The target is a molecular chaperone from the bacterial phylum Bacillota, and the chain shown may be one domain of it. The binder is a nanobody, a single antibody domain that grips mainly through three loops, CDR1, CDR2 and CDR3. No binder described here was ever made or tested: the structures, the contacts and the effects on binding are all computed predictions.

Target sequence: MKLSKYEKETIILTNEEDRYYSVYTFNQGLQKRLKNFAERYPECCYLSNSTKEGSETYIIQKGRLSLNLRPPYAKERIQKALETIQMAREEKSKGS
Starting nanobody: QVQLQESGGGLVQPGGSLRLSCAASGSTFGINVMGWYRQDPGKGRELVALILNNGIITYAGSVKGRFTISRDNAKNTVYLEMSSLKPEDTAVYYCNAEKHPNGYRVRFFWGQGTQVTVSS

Backbone model:
Amino acid sequence: MKLSKYEKETIILTNEEDRYYSVYTFNQGLQKRLKNFAERYPECCYLSNSTKEGSETYIIQKGRLSLNLRPPYAKERIQKALETIQMAREEKSKGS
Amino acid sequence: QVQLQESGGGLVQPGGSLRLSCAASGSTFGINVMGWYRQDPGKGRELVALILNNGIITYAGSVKGRFTISRDNAKNTVYLEMSSLKPEDTAVYYCNAEKHPNGYRVRFFWGQGTQVTVSS
Repeated sequence: MKLSKYEKETIILTNEEDRYYSVYTFNQGLQKRLKNFAERYPECCYLSNSTKEGSETYIIQKGRLSLNLRPPYAKERIQKALETIQMAREEKSKGS
Repeated sequence: QVQLQESGGGLVQPGGSLRLSCAASGSTFGINVMGWYRQDPGKGRELVALILNNGIITYAGSVKGRFTISRDNAKNTVYLEMSSLKPEDTAVYYCNAEKHPNGYRVRFFWGQGTQVTVSS
């Protein structure tokens, strides 16, 4: 059976009680990264399920997985402009 | 609900061998992973070995080559053959089982533990 790209999901699941993430994925790049990490650090990450359709599920301890948000290129320029405006507004208020 | 019962722990001399067993009972349909963790007093549980229902095995680096995990799916039983035992293998060994109801949710079940002591 062949799944569409839409059906080839990646799901990262946790809650506020659990000390781990479940990482369910069809993404082969992510599977390769998880496999290599689990081979090196089985105490922190291990394969817990796989299917003939090609999904894999890894359990990984919290603290070993980081989800980073990168700002857009113009963000620093926008922020600097806002700071300049704020400083100008504060100077004007003090002179009143 | 899954109930896990360990057996086979005990006192053994360094270099010796033990075989642990763990039988699952209750709602055993859908158990995908069985395995073993161990814990020293005052420390967290650490992975020893896991085996999936399709035969994929994971070992901790500290036991690889000395311990062998196997599974009898018909009996819902997992075994740990421990050889070349060292004093640092002394711990309470806990049986573990996992269910995966929809592939990405995981439910863990734990036994009560069995003591393994390696001492001269």

Residues are numbered sequentially along each chain as shown, not by an antibody scheme. The site lies mostly on the target's strands. One part is greasy and aromatic, with Ile11, Leu13, Tyr20, Tyr24 and Ile59. Another is more polar, with Ser48, Asn49 and Ser50 following Tyr46 and Leu47. Ser22 and Thr57 also lie in strands, while Pro42 and Glu43 sit in loops.

In the starting model, CDR3 supplied most of the contacts. The binder's Tyr104 lay against target Ile11, Leu13 and Tyr24, and its Phe108 against target Tyr20. CDR1 and CDR2 covered the stretch from target Tyr46 to Ser50. Each round changed one or more binder residues in the running best, and a variant replaced it only if it was predicted to bind better.

The first round made the change Phe108→Leu, near the end of CDR3, and it was predicted to weaken binding greatly. Phe108 had rested on the target's Tyr20; the leucine could not be placed reliably in the model. Loss of the aromatic ring facing a tyrosine probably contributed. The starting design stayed the running best.

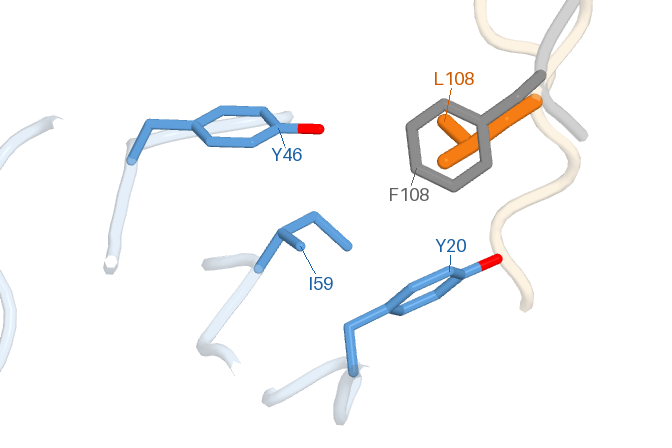
Phe108→Leu in close-up, with the old side chain gray, the new one orange, and target Tyr20, Tyr46 and Ile59 blue. In every panel, a dashed line is a polar contact in that particular model; the discussion ignores those that don't recur across predictions.

Next came Phe108→Val at the same position, a change expected to hurt, though less severely than leucine. Valine is smaller than phenylalanine and has no ring, and it kept only a marginal contact with target Tyr20. The lost bulk is a likely reason, and the running best was kept.

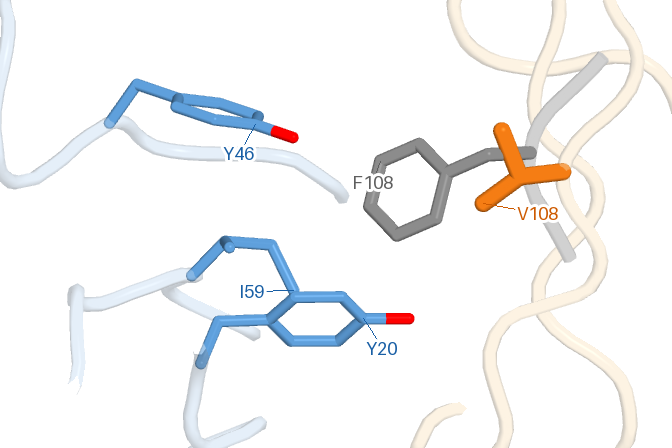
Phe108→Val, shown with target Tyr20, Tyr46 and Ile59.

The third round tested Arg105→Leu, also in CDR3, and binding was predicted to weaken. Yet the leucine still lay against target Leu13, just as the arginine had. The contacts therefore do not explain the result; the loss of positive charge may matter, but nothing in the model shows how. The running best did not change.

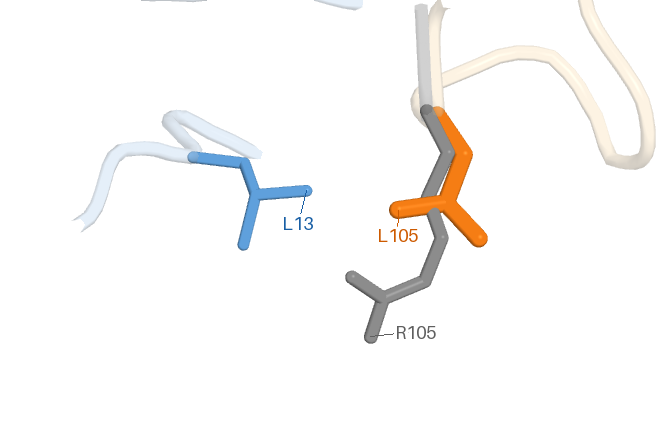
Arg105→Leu, shown with target Leu13.

Leu52→Phe + Tyr59→Phe + Phe108→Val followed, and the set was expected to hurt badly. In the running best, Leu52 of CDR2 touched target Leu47, Ser48 and Asn49, while Tyr59 only grazed target Pro42. None of the three new side chains was placed with confidence. Valine at 108 had already been unfavorable alone, but this set was predicted to do worse, so at least one partner, or the combination, probably added harm. It was not carried forward.

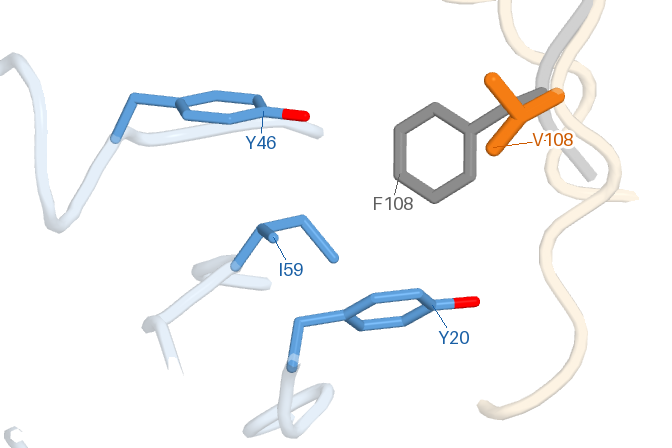
Phe108→Val from the triple change, laid onto the earlier design's pose, with target Tyr20, Tyr46 and Ile59.

Phe108→Ile was predicted to weaken binding, about as valine had. The model gave no dependable position for the isoleucine, so its contacts are unknown. Three aliphatic side chains had now been tried alone here, and all were unfavorable, which suggests that a greasy side chain without a ring is not enough beside target Tyr20. Phe108 stayed.

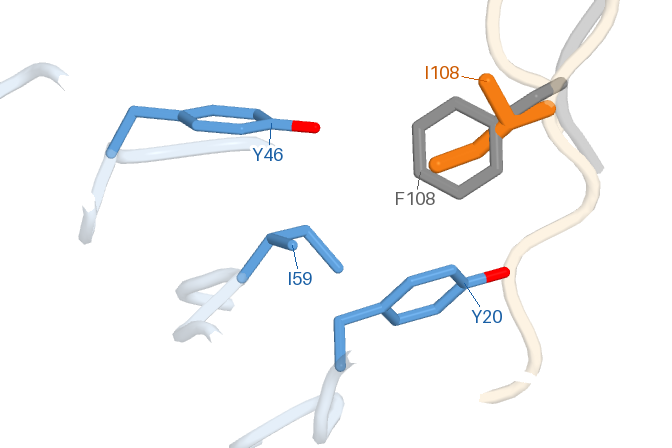
Phe108→Ile, shown with target Tyr20, Tyr46 and Ile59.

With Asn54→Thr + Arg105→Lys + Val106→Ser, binding was again predicted to weaken. Asn54 in CDR2 had hydrogen-bonded to target Ser50, Arg105 had touched target Leu13, and Val106 had covered target Ile59. The replacements were not confidently placed. Serine is small and polar, a poor match for an isoleucine, but the three effects cannot be separated. The running best stood.

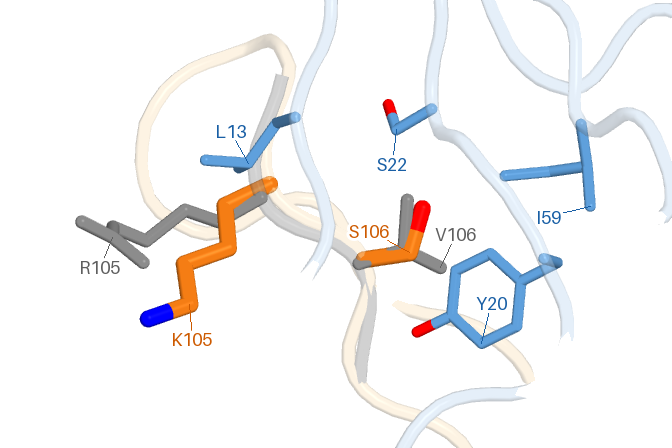
Val106→Ser and Arg105→Lys, shown with target Leu13, Tyr20, Ser22 and Ile59.

The seventh round changed Thr58→Pro in CDR2, and it was expected to hurt severely. Thr58 had only brushed target Pro42 and Tyr46, so lost contact is a weak explanation for so large an effect. Proline restricts the backbone, which may have disturbed the loop, but the model gave no reliable pose to check. The threonine was retained.

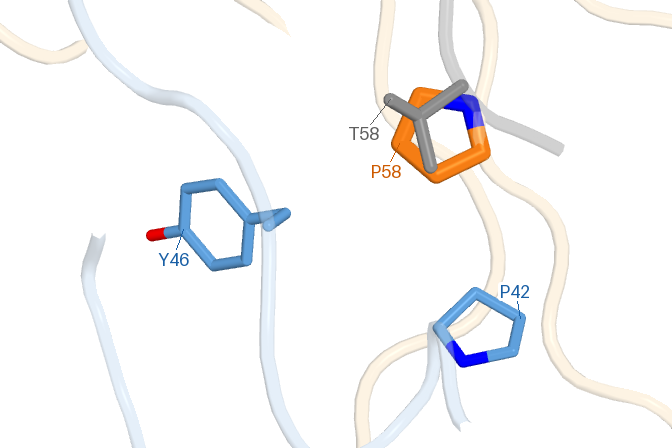
Thr58→Pro, shown with target Pro42 and Tyr46.

Leu52→Asp + Glu98→Met + Arg105→Ile was predicted to weaken binding greatly. Before the change, Leu52 touched target Leu47, Ser48 and Asn49, Glu98 both hydrogen-bonded to and lay against target Tyr46, and Arg105 met target Leu13. No new contact could be read with confidence. Aspartate puts a charge where a greasy side chain had met target Leu47, a plausible part of the harm, though the round does not isolate it. The running best was unchanged.

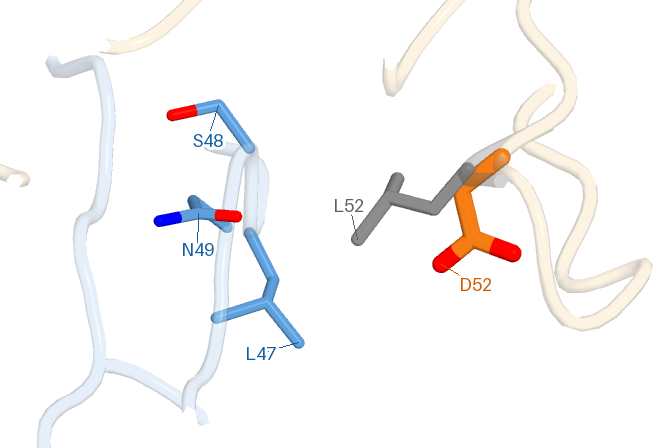
Leu52→Asp, shown with target Leu47, Ser48 and Asn49.

His100→Leu, in the middle of CDR3, was expected to hurt. The histidine's side chain had hydrogen-bonded to the backbone of target Ser48 and rested on target Ser48 and Asn49. Leucine touched target Thr57 instead. Its side chain cannot form hydrogen bonds, so it probably suits this polar patch less well. His100 remained.

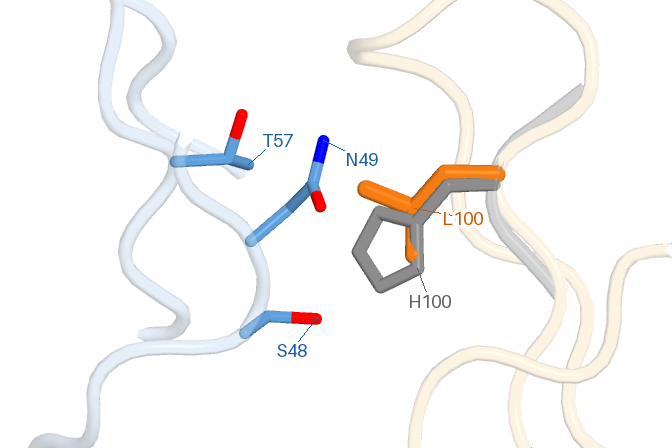
His100→Leu, shown with target Ser48, Asn49 and Thr57.

Then Tyr59→Trp + Tyr104→Phe + Arg105→Ser was tried, with a large predicted loss of binding. Tyr104 had been a central contact, lying against target Ile11, Leu13 and Tyr24 while its backbone hydrogen-bonded to target Ser22. Phenylalanine keeps the ring but lacks the hydroxyl. Because the new side chains were not reliably placed and three positions changed together, the cause stays open. The set was dropped.

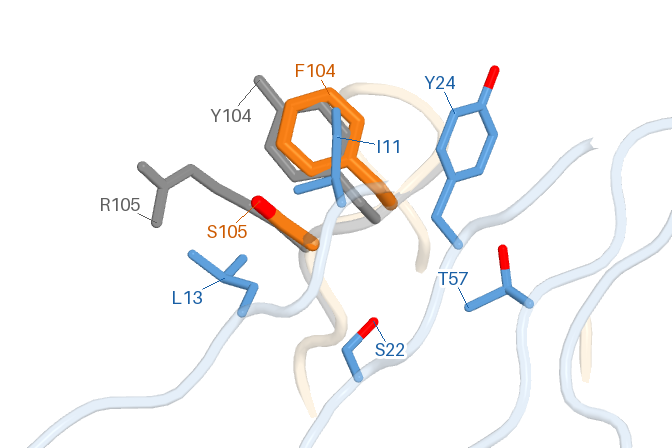
Tyr104→Phe and Arg105→Ser, shown with target Ile11, Leu13, Ser22, Tyr24 and Thr57.

Leu50→Met + Leu52→Asn + Glu98→Asp was likewise predicted to weaken binding greatly. Leu50 and Glu98 had both met target Tyr46, and Leu52 had covered target Leu47, Ser48 and Asn49. Asparagine is polar where leucine was greasy, and aspartate is shorter than glutamate; either could have cost contact, but the model placed none of the three confidently. The running best held.

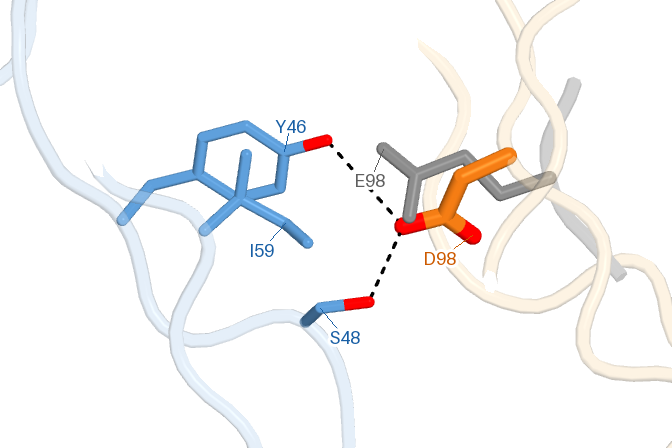
Glu98→Asp, shown with target Tyr46, Ser48 and Ile59.

The change set Tyr59→Phe + Arg105→Ser + Phe108→Trp was expected to hurt. Taken alone, the tryptophan's contacts looked rich: it touched target Tyr20 and Ile59 and hydrogen-bonded to target Tyr46. Phe59 still only skimmed target Pro42, as Tyr59 had, whereas Ser105 nearly lost target Leu13. The shorter serine may have offset the tryptophan's gains, but the round cannot settle that. Nothing was carried forward.

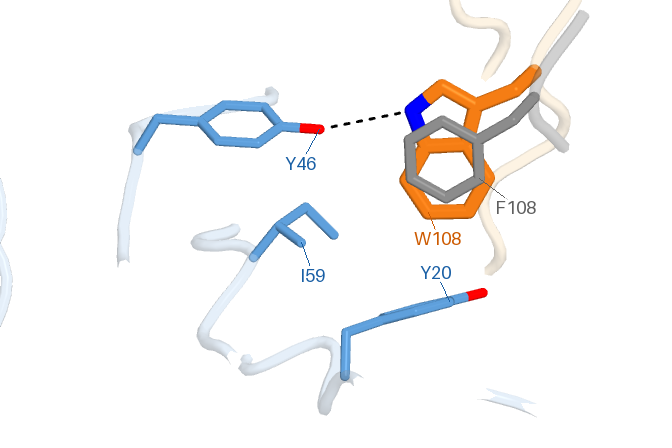
Phe108→Trp, shown with target Tyr20, Tyr46 and Ile59.

Leu52→Lys, made alone, was predicted to weaken binding greatly. Leu52 had rested on target Leu47, Ser48 and Asn49, and the lysine had no trustworthy position. Here a single change carried the whole effect. A charged side chain probably suits the contact with target Leu47 poorly, so leucine stayed in the running best.

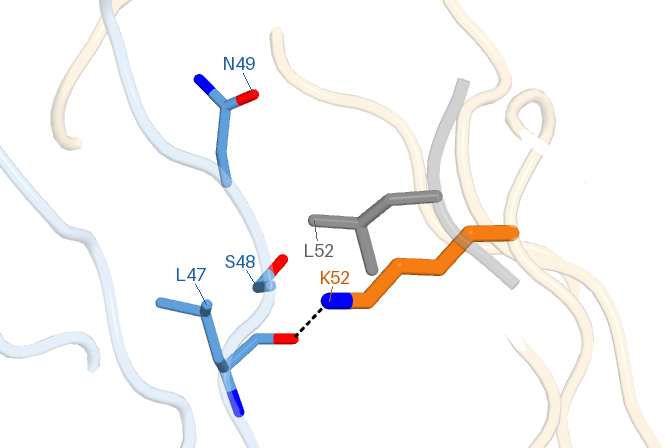
Leu52→Lys, shown with target Leu47, Ser48 and Asn49.

Gly103→Pro, in CDR3, was predicted to strengthen binding. The glycine's backbone had hydrogen-bonded to target Thr57; the proline kept that bond and also lay against target Tyr24. Glycine has no side chain to offer such a surface, so the added contact is a likely reason for the gain. Pro103 was carried forward in the new running best.

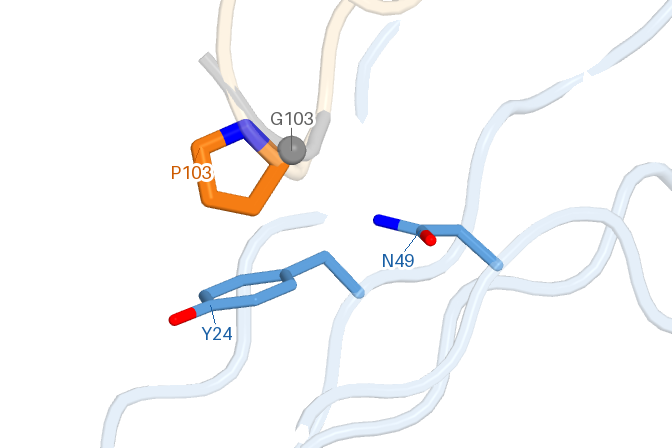
Gly103→Pro, shown with target Tyr24 and Asn49.

On that background, Leu52→Phe + Tyr59→Arg + Phe108→Leu was expected to hurt severely. Leu52 now touched target Leu47 and Ser48, and Phe108 still lay on target Tyr20. The new side chains were not confidently placed. Leucine at 108 had been very unfavorable alone in the starting design and may account for much of this, but the other two changes cannot be cleared. The design with Pro103 was kept.

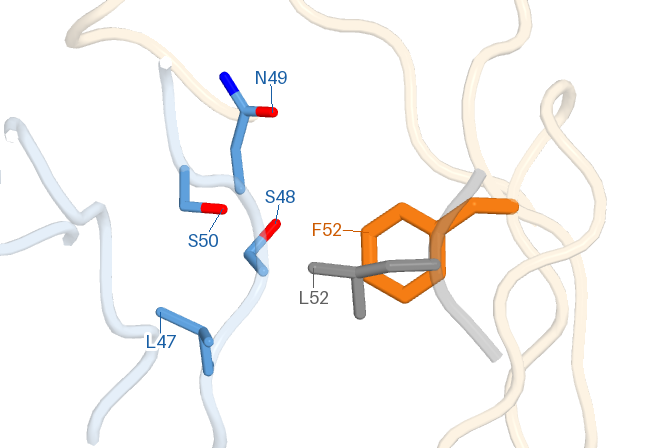
Leu52→Phe, shown with target Leu47, Ser48, Asn49 and Ser50.

Val33→Asn + Asn54→Tyr + Tyr104→Ser brought a large predicted loss. Asn33, in CDR1, gained hydrogen bonds to target Ser48, where valine had only touched it. Tyr54 lost the bond to target Ser50 and just grazed target Leu47. Ser104 kept target Tyr24 but lost Ile11, Leu13 and the backbone bond to Ser22. Elsewhere, Leu52 and Ile56 lost their contacts with target Leu47, and Leu52 also lost Ser48, while Pro103 gained target Thr51 and Phe108 gained Ile59. Serine's small size probably explains the contacts lost at 104, though not necessarily the whole effect. The running best stood.

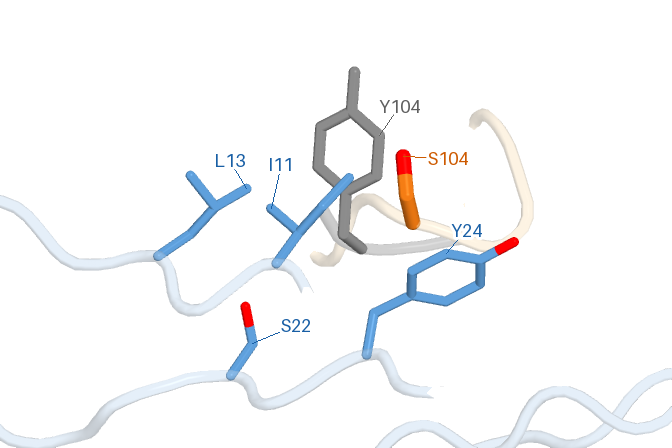
Tyr104→Ser, shown with target Ile11, Leu13, Ser22 and Tyr24.

Asn32→Arg, in CDR1, was predicted to weaken binding. The asparagine had hydrogen-bonded to target Asn49; the arginine touched that residue without the bond. The larger, charged side chain was probably a poorer partner there, and Asn32 was retained.

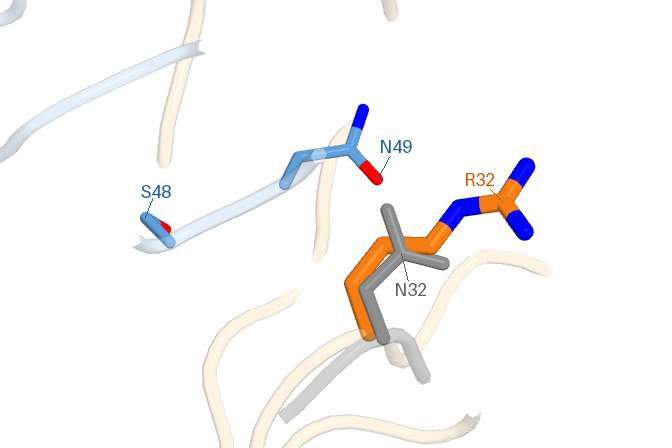
Asn32→Arg, shown with target Ser48 and Asn49.

Gly30→Asn + Glu98→Gln + Asn102→Tyr was expected to help. Gln98 kept the hydrogen bond and packing with target Tyr46, but Glu98's bond to target Ser48 was gone. Neither Asn30 nor Tyr102 made a lasting target contact. Elsewhere, the binder's own Leu47 gained contact with target Tyr46, and His100 with target Thr57. Those gains may have helped, but no single change can be credited. All three were carried forward.

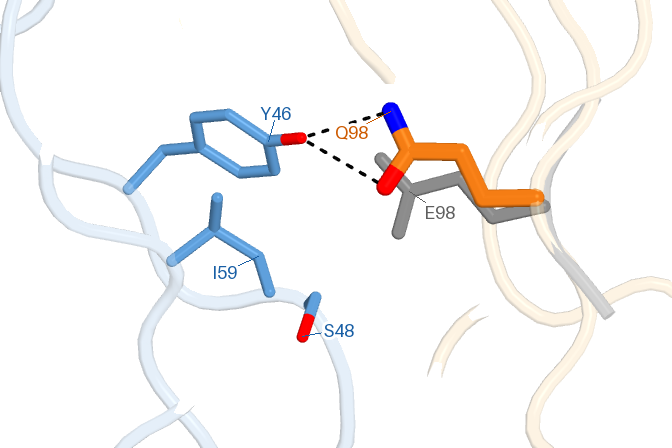
Glu98→Gln, shown with target Tyr46, Ser48 and Ile59.

Val33→Leu + Asn54→Gln + Tyr104→Lys was predicted to weaken binding greatly. It replaced the contact with target Ser48, the hydrogen bond to target Ser50 and the broad aromatic contact at 104, and no new side chain was reliably placed. Lysine brings charge to a largely greasy pocket, a probable source of harm, though the other two changes remain possible contributors. The running best was unchanged.

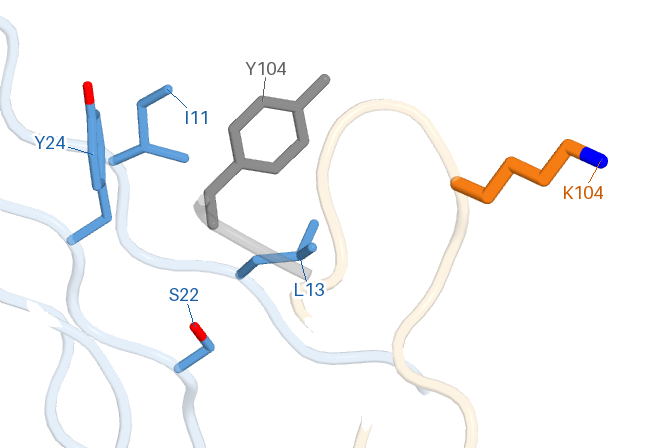
Tyr104→Lys, laid onto the earlier design's pose, with target Ile11, Leu13, Ser22 and Tyr24.

The overall best was therefore the design carrying Gly30→Asn, Glu98→Gln, Asn102→Tyr and Gly103→Pro. It was predicted to bind far better than the starting nanobody, with moderate confidence in its modelled interface.

Final nanobody: QVQLQESGGGLVQPGGSLRLSCAASGSTFNINVMGWYRQDPGKGRELVALILNNGIITYAGSVKGRFTISRDNAKNTVYLEMSSLKPEDTAVYYCNAQKHPYPYRVRFFWGQGTQVTVSS

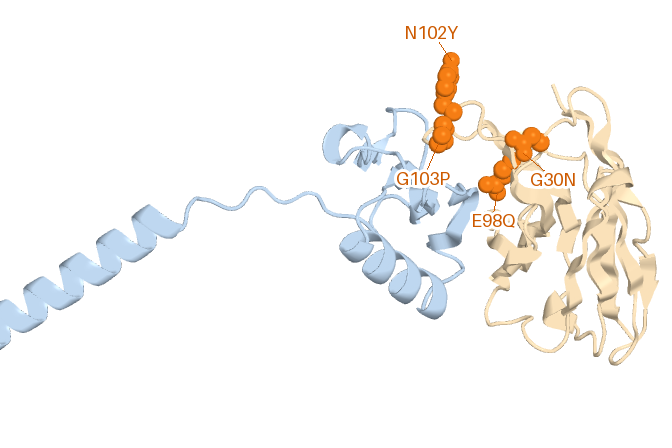
The whole final complex, target pale blue and binder pale orange, with the side chains that differ from the start as orange spheres.

Taken together, the predictions favor a binder that matches each part of this site in kind. Against target Tyr20, position 108 wants phenylalanine: leucine, valine and isoleucine were each unfavorable alone, while tryptophan was seen only in company. Against target Ile11, Leu13 and Tyr24, position 104 appears to want tyrosine, although every replacement there came with other changes. Proline at 103 is favored on its own evidence, adding contact with target Tyr24 while keeping the backbone bond to Thr57.

Around target Leu47 and Ser48, position 52 wants leucine. Lysine failed alone in the predictions, and sets containing phenylalanine, aspartate or asparagine fared badly too. The neighboring polar patch favors side chains that can hydrogen-bond: His100 for target Ser48, Asn32 for target Asn49 and, less certainly, Asn54 for target Ser50. At 98, glutamine kept the bond to target Tyr46 within a favorable set, but its own share is unknown. Arg105 is worth keeping, although its contacts do not show why. The main things to avoid are ringless side chains at 108, charge at 52, loss of hydrogen bonding at 100 and proline at 58.